The starting design is a nanobody that sits side-on against an Alba-like DNA/RNA-binding protein from Nitrososphaerota, using CDR2 and the adjoining framework. All structures and binding effects here are computed predictions and may be mistaken.

Target: MSYAMSALIQLTHSGEIIIKARGLSISRAVDVAEIVTKRLGNGAYDIKDIKIDTEKLGTGDEIRSVSTIDIVVAKK

Starting nanobody: QVQLQESGGGLVQPGGSLRLSCAASGTIKLSLVAGWYRQAPGKERELVASIFLGELTIYAESVEGRFTISRDNVKNTLYLQMNSLKPEDTAMYYCRDLITSSWGQGTQVTVSS

Predicted complex (target, then binder):
Amino acid sequence: MSYAMSALIQLTHSGEIIIKARGLSISRAVDVAEIVTKRLGNGAYDIKDIKIDTEKLGTGDEIRSVSTIDIVVAKK
Amino acid sequence: QVQLQESGGGLVQPGGSLRLSCAASGTIKLSLVAGWYRQAPGKERELVASIFLGELTIYAESVEGRFTISRDNVKNTLYLQMNSLKPEDTAMYYCRDLITSSWGQGTQVTVSS
């Protein structure tokens, strides 16, 4: 709830924001993007782009891969 | 209530880097939902980066890829790493605890040759 309100405020000031998350937080990033564009933004904003990728965390023998998402939300 | 203190501002050349810090005083901890604002002369204060529970970050497009918000839960400190600074980034930078709505006093960042 407060995540979506903060994102909307930032979006109204900037016109465009990028929501970023890794791993288990990805579902939350998607939720925020959907709430802002479908519920709170009065139809004024769209999801413009979604980039998914893999990032390696750690070093040496303890490297692991984690999924990432970047969601671009901007004015229509 | 909670007092927030920003530090790390200064004068830097274009292309340079600065790291801003925000710490809460006393025994009260900065919440896990916090952000950085900036206010340039003659402009409204704008939210440039926010972090939620240490997992989710949101950036204004104008700073994405150049600024990184992070939090050290052990030190109870919020950071803003600012790279590839531009004259347009010149502003007073404030941290804010988004749960308690507390503000810091600000730290000046000036980017000029």
């Amino acid at each position: 709830m407060s995540y979506a309100m903060s994102a909307l405020i930032q979006l109204t000031h900037s016109g465009e924001i990028i929501i970023k998350a890794r791993g288990l937080s990805i579902s939350r990033a998607v939720d925020v993007a959907e709430i802002v564009t479908k519920r709170l933004g009065n139809g004024a904003y769209d999801i413009k782009d979604i980039k998914i990728d893999t990032e390696k965390l750690g070093t040496g023998d303890e490297i692991r891969s984690v999924s990432t998402i970047d969601i671009v939300v901007a004015k229509k | 209530q909670v007092q927030l203190q920003e530090s790390g501002g200064g004068l830097v050349q274009p292309g340079g880097s600065l790291r801003l810090s925000c710490a809460a005083s006393g025994t009260i901890k900065l919440s896990l939902v916090a952000g950085w604002y900036r206010q340039a002369p003659g402009k409204e204060r704008e939210l440039v980066a926010s972090i939620f529970l240490g997992e989710l970050t949101i950036y204004a497009e104008s700073v994405e890829g150049r600024f990184t918000i992070s939090r050290d839960n052990v030190k109870n400190t919020l950071y803003l790493q600012m790279n590839s600074l531009k004259p347009e980034d010149t502003a007073m930078y404030y941290c804010r605890d988004l749960i308690t709505s507390s503000w810091g006093q600000g730290t000046q960042v000036t980017v000029s040759s």

Numbering is sequential along each chain, with no antibody scheme. The binder's T57, Y59 and E61 pair backbone to backbone with target strand residues K20, I18 and E16, and its E64 forms a salt bridge with K20. Binder I58 lies against target A7, Q10, I17 and I19. The binder's F52, L53 and L56 gather around target Y3, on a helix, while its L47, V48 and S50 hydrogen-bond to target Q10.

The first variant is F52Y/L53T/L98Y. Binder F52 rests against target Y3 and S6, L53 against Y3, and L98, in CDR3, grazes S6. The variant ranks about the same, so the starting design remains the incumbent, the best so far. Y52 keeps the old ring's contacts, T53 hydrogen-bonds to target Y3, and Y98 finds no lasting partner. The new hydrogen bond may merely compensate for the lost leucine packing.

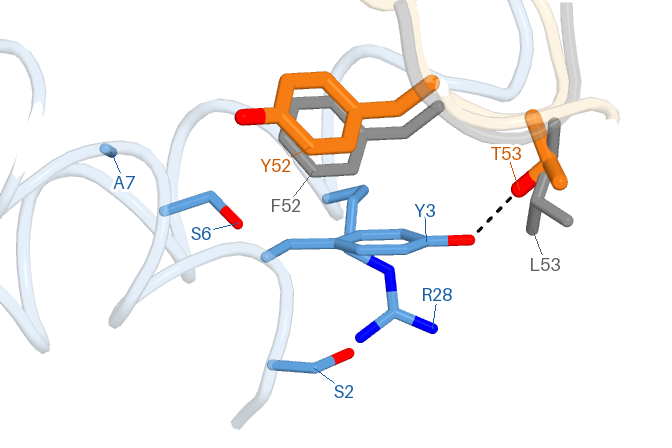
F52Y and L53T near target Y3 and S6, with old side chains gray, new ones orange and target residues blue. Here and below, any dashes link polar atoms that lie close in one sampled model; the text counts only contacts that most of the models share.

Next comes V33L/L53P/E55D. V33, in CDR1, makes no regular contact, L53 leans on target Y3, and E55 brushes target K20, A21 and S25. Predicted binding is much stronger, and this becomes the incumbent. L33 just reaches target S2, P53 still lies against Y3, and D55 brushes only K20 and A21. Such small contact changes do not explain the gain. Proline may stiffen the CDR2 turn in a useful shape, but none of the three mutations can be credited separately.

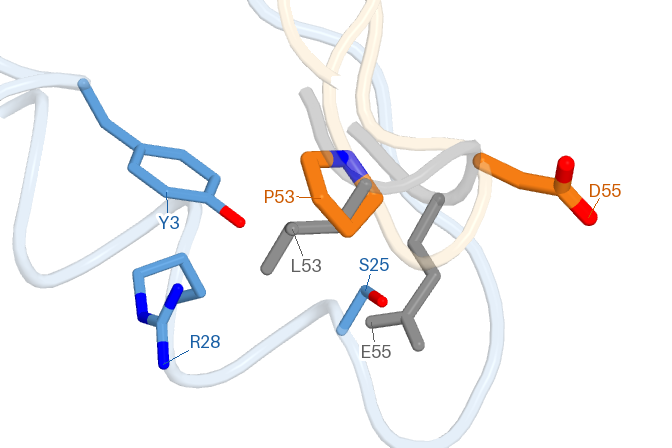
E55D and L53P with target Y3, S25 and R28.

L33W/F52A/P53I changes the light touch of L33 on target S2, the F52 ring against target Y3 and S6, and the proline beside Y3. It underperforms in silico and is dropped. W33 now meets target Y3, and A52 both touches Y3 and forms a backbone hydrogen bond with it, while I53 only skims Y3 and R28. Losing the proline or adding the bulky indole could each outweigh the new bond.

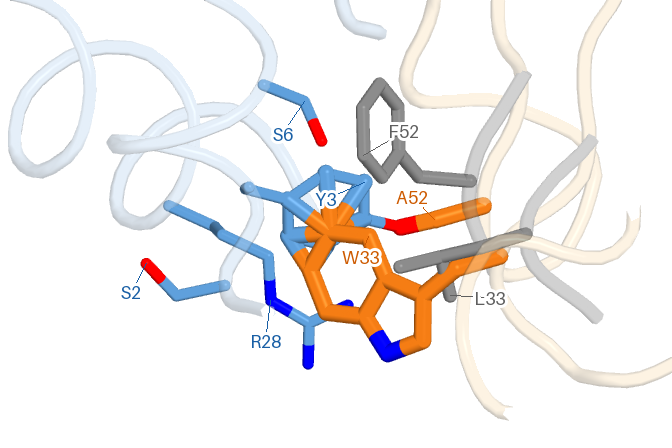
F52A and L33W beside target S2, Y3, S6 and R28.

In L56P/T57L/L98Y, the outgoing L56 sits against target Y3, R28 and A29, T57 pairs with the backbone of target K20, and L98 grazes target S6. The variant ranks far worse. No reliable complex emerges, so there are no new contacts to read. Proline lacks an amide hydrogen and restricts the backbone, which could disturb the entry into the paired strand, and leucine favors a strand less than threonine does.

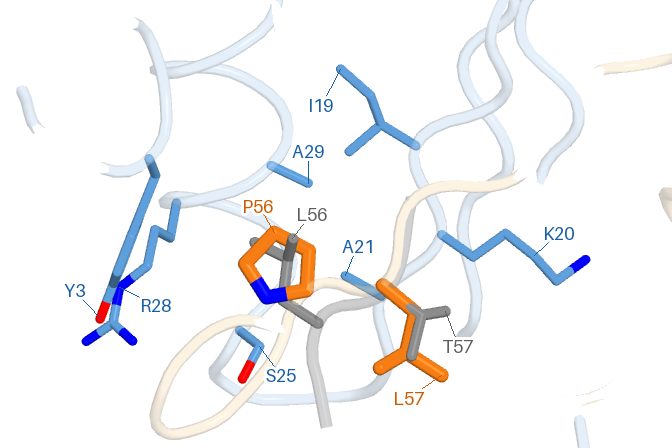
L56P and T57L with target Y3, K20, R28 and A29.

F52W/L56F/L98F enlarges three side chains facing the target's helices: F52 at target Y3 and S6, L56 at Y3, R28 and A29, and L98 at the edge of S6. This is predicted to weaken binding greatly, and the incumbent stays. The model cannot place the binder with confidence. Crowding around target Y3 is a plausible cause, though no single ring can be blamed.

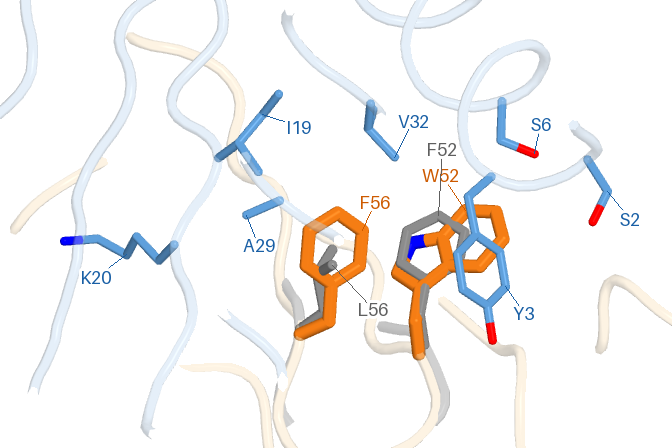
L56F and F52W among target Y3, S6, A29 and V32.

F52G, on its own, removes the ring that lies against target Y3 and S6. It ranks better and is carried forward. G52 hardly contacts target Y3, but binder L33 now settles against that tyrosine, and S50 hydrogen-bonds to it through both backbone and side chain. In exchange, S50 gives up its bond to target Q10, and I58 its packing there. The phenylalanine apparently occupied space that lets Y3 engage the binder more closely, although glycine's backbone freedom may also help.

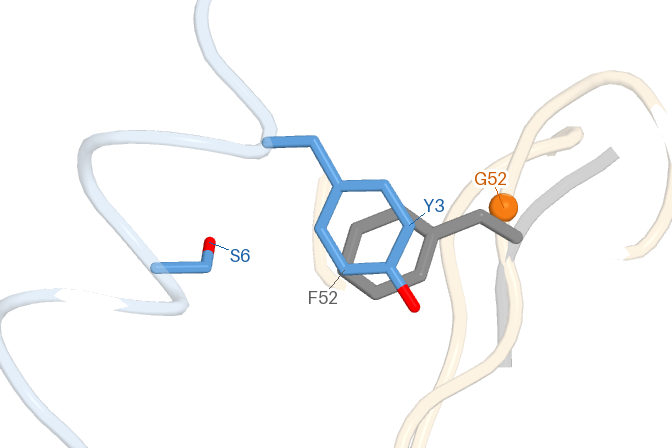
F52G next to target Y3 and S6.

L33W/T57Y/I58L follows. L33 contacts target Y3, T57 pairs with target K20, and I58 fits among target Y3, A7, I17 and I19. Predicted binding is far weaker, and the mutations are discarded. W33 reaches target Y3 and S6, and Y57 keeps the strand pairing while leaning on K20, but L58 retains only A7 and I19. Binder S50 loses its bonds to target Y3, and L56 loses target I19. The added aromatic contacts seem a poor trade for the fit around Y3.

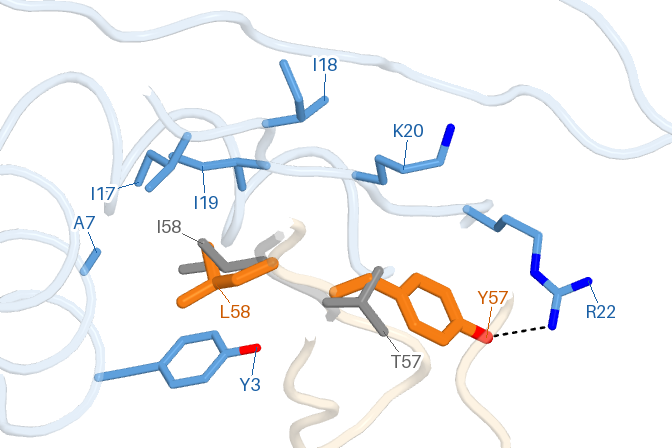
I58L and T57Y with target Y3, A7, I17, I19 and K20.

G52D/L56V/I58F alters the glycine just touching target Y3, the leucine now contacting target Y3, I19, A21, R28 and A29, and the isoleucine between the target's helix and strand. It ranks far below the incumbent and yields no dependable pose. A charge in the space beside target Y3 could be costly, as could a rigid ring in place of I58, but this variant cannot separate them from the valine.

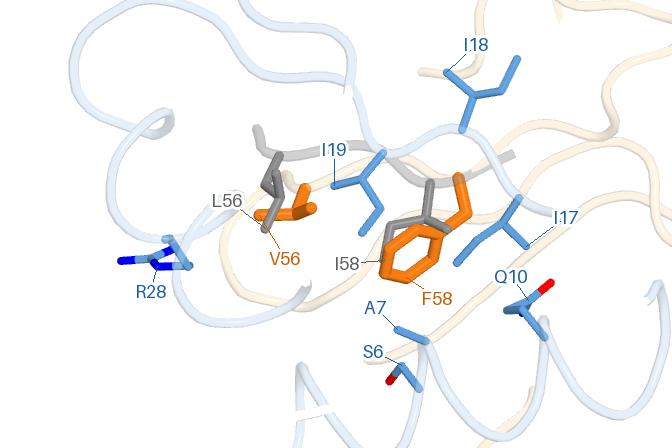
I58F and L56V near target A7, Q10, I17, I19 and R28.

With L33N/I51F/I99Y, only L33 has a firm contact to change, against target Y3. I51 just brushes that residue, and CDR3's I99 has no consistent partner. The variant underperforms badly in silico and is set aside. N33 only grazes target Y3, and neither new ring engages the target. Binder S50 loses its bonds to Y3 and L47 its bond to target Q10, which binder Y37 now contacts and hydrogen-bonds. The interface seems to shift, perhaps because asparagine covers the tyrosine ring poorly or F51 disturbs the base of CDR2.

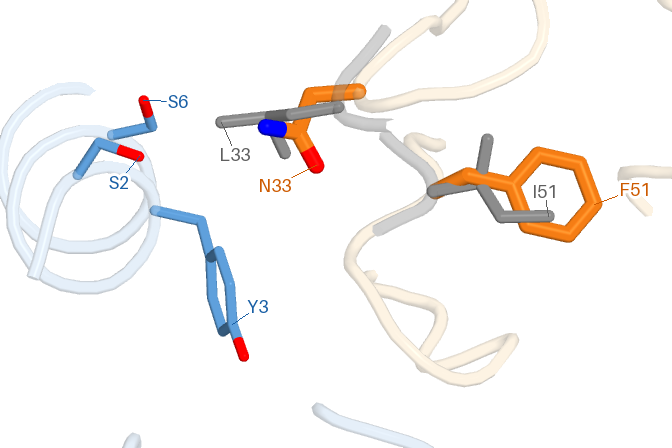
L33N and I51F beside target S2, Y3 and S6.

G54K/T57I/I99L replaces a glycine whose backbone hydrogen-bonds to target S25, the threonine paired with target K20, and the uninvolved I99. Predicted binding falls steeply, so the incumbent is unchanged. No convincing docked arrangement is found. Since both old bonds use the backbone, the new residues could in principle keep them, and the cause is unclear.

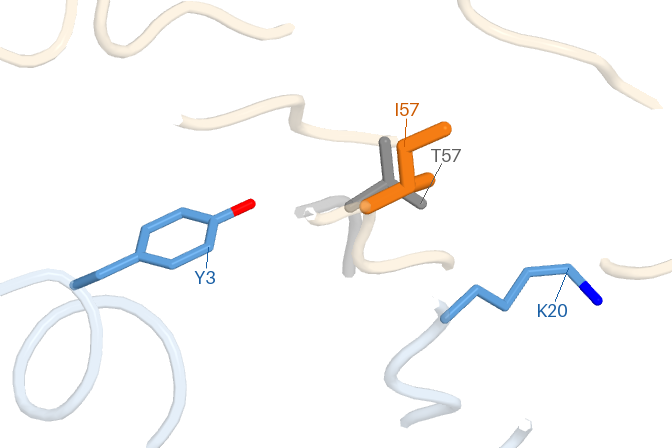
T57I with target Y3 and K20.

Y59F takes just the hydroxyl from a residue that pairs with target I18 and lies along target K20. It ranks worse and is not kept. F59 preserves both interactions, yet binder E61 loses its backbone pairing with target E16. The hydroxyl may help position this end of the binder strand, an effect that the residue's own target contacts would not reveal.

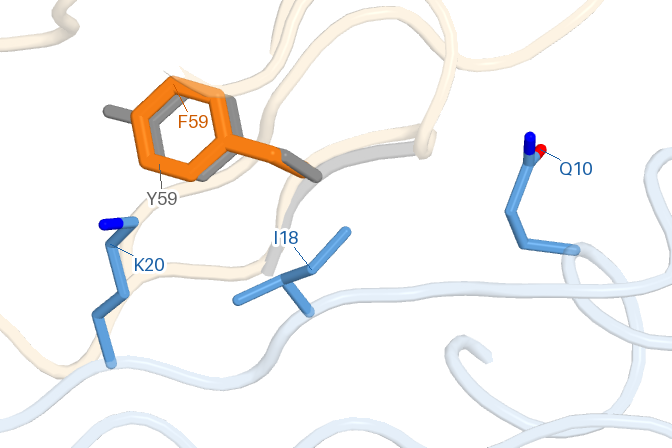
Y59F alongside target Q10, I18 and K20.

L33W is then made alone, replacing the leucine against target Y3. The mutation is predicted to weaken binding sharply, and leucine stays. W33 contacts both target Y3 and S6, while binder L56 loses target A21. The indole may wedge the partners apart, so that touching more of the target gives a poorer fit. It could also have contributed to the losses in both earlier variants containing it.

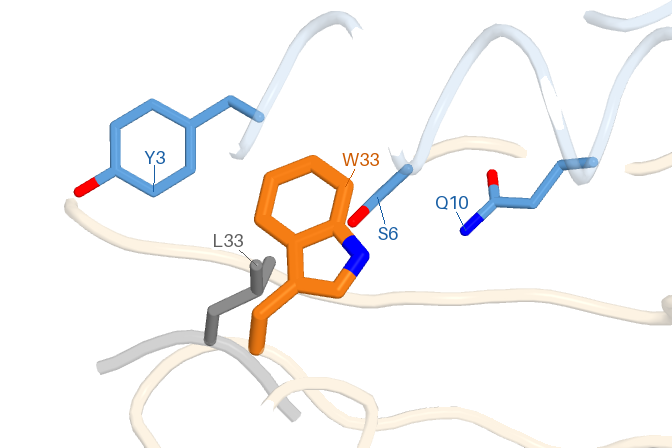
L33W facing target Y3, S6 and Q10.

G54S/I58V/Y59N changes the glycine bonded to target S25, the isoleucine among target Y3, A7, I17 and I19, and the tyrosine along target I18 and K20. It ranks far worse and is discarded. S54 loses the hydrogen bond and only skims target S25 and R28. V58 no longer reaches A7, N59 keeps its pairing with I18 but not the packing against K20, and binder L56 loses target A21. Trimming the side chains at 58 and 59 probably leaves the paired strand with too little support.

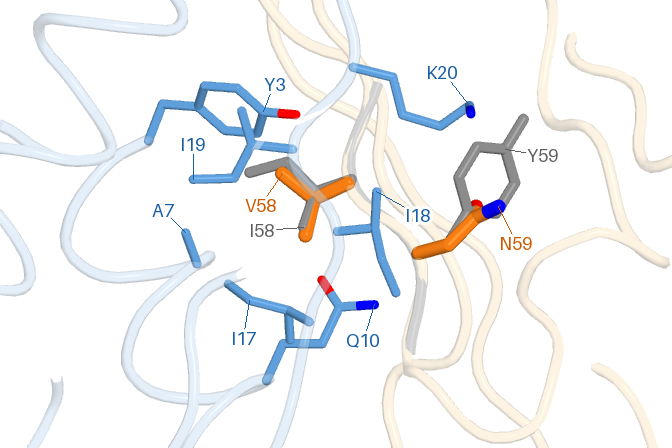
I58V and Y59N with target A7, I17, I18, I19 and K20.

In L56V/L98I/S101G, the outgoing L56 has a backbone bond to target Y3 and contacts Y3, I19, A21, R28 and A29. In CDR3, L98 grazes target S6 and S101 has no regular contact. The variant outperforms the incumbent in silico and replaces it. V56 keeps the bond and the contacts with target Y3, R28 and A29, giving up I19 and A21. I98 brushes target M1 and S6, and G101 stays uninvolved. Valine's preference for strands may help, though the CDR3 mutations could equally be responsible. Its tolerance here points to G52D or I58F as the earlier problem.

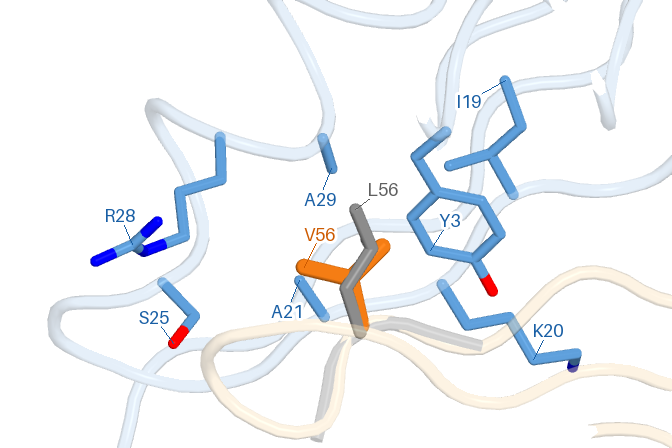
L56V among target Y3, I19, A21, R28 and A29.

S50F/G52L/I58Y targets three neighbors of target Y3: S50 hydrogen-bonds to it, G52 lightly touches it, and I58 contacts it along with target A7, I17 and I19. Predicted binding is much weaker, and the incumbent holds. The binder has no trustworthy placement. Together these mutations remove the serine hydroxyl and probably overfill the space the tyrosine needs.

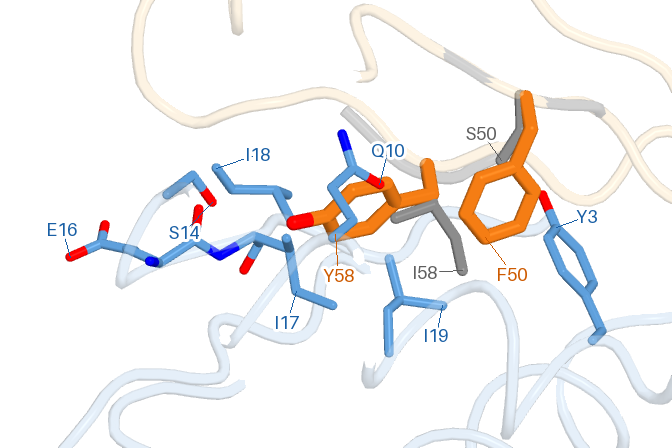
I58Y and S50F, with the variant laid onto the earlier design's pose, near target Y3, Q10, I17 and I19.

G54K/T57S/Y59F changes residues whose backbones bond to target S25, K20 and I18, respectively, with Y59 also lying along K20. The variant ranks worse and is dropped. All those interactions survive, and binder P53 gains contact with target Y3. However, the binder loses L47's bond to target Q10, E61's pairing with target E16 and E64's packing against K20. The E61 loss repeats that seen with Y59F alone, making it a likely contributor. Lysine at 54 evidently need not abolish the pose.

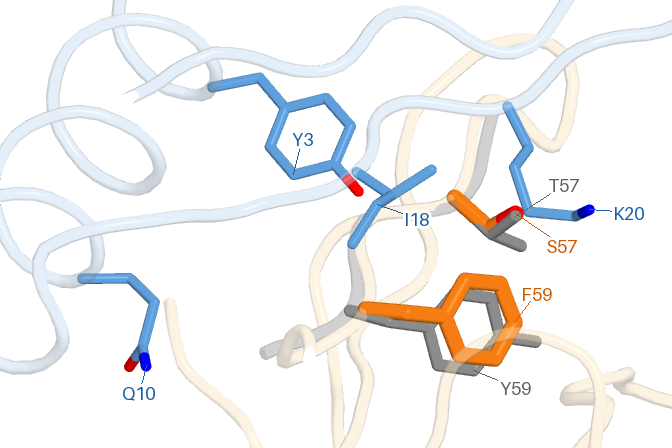
Y59F and T57S with target Y3, Q10, I18 and K20.

I28Y/L32E/A34L alters three CDR1 residues, none in sustained contact with the target. Predicted binding is essentially unchanged, and the incumbent is retained. The new side chains do not engage the target either, which probably explains why added bulk and charge make so little difference.

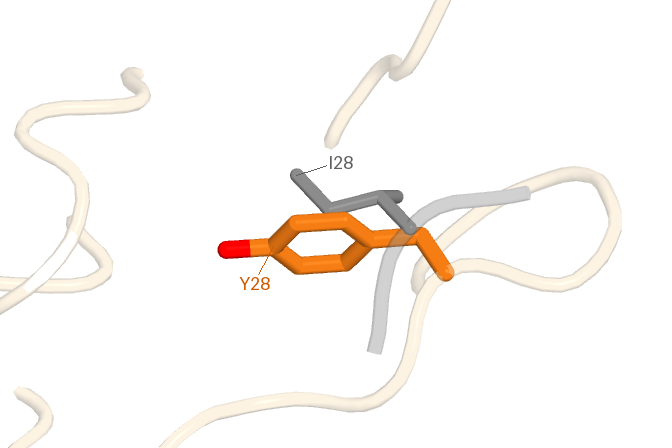
I28Y, with no target residue close enough to be drawn.

The best design overall carries V33L/F52G/L53P/E55D/L56V/L98I/S101G. It ranks far better than the start, and its interface is predicted with confidence.

Final nanobody: QVQLQESGGGLVQPGGSLRLSCAASGTIKLSLLAGWYRQAPGKERELVASIGPGDVTIYAESVEGRFTISRDNVKNTLYLQMNSLKPEDTAMYYCRDIITGSWGQGTQVTVSS

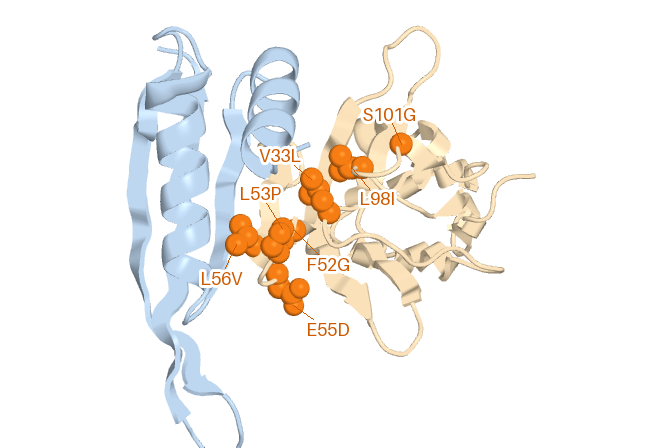
The whole final complex, with the target pale blue, the binder pale orange and side chains that differ from the start as orange spheres.

Against this target, the predictions favor a binder that pairs with the exposed strand and leaves room for Y3. Binder T57, Y59 and E61 supply the backbone pairing with target K20, I18 and E16, supported by E64's salt bridge to K20 and L47's hold on target Q10. Position 59 prefers tyrosine, hydroxyl included. Isoleucine at 58 fits between helix and strand, and every variant replacing it ranks far worse, though always with other mutations present.

Around target Y3, the favored binder has leucine at 33, serine at 50 for hydrogen bonding, glycine at 52 for space, and a modest aliphatic residue such as valine at 56. Binder G54 bonds to target S25, and P53 and D55 belong to a strongly favorable set whose members are not tested separately. The predictions argue against tryptophan at 33, phenylalanine at 59 and, less directly, combinations that crowd target Y3 or place proline just before the paired strand.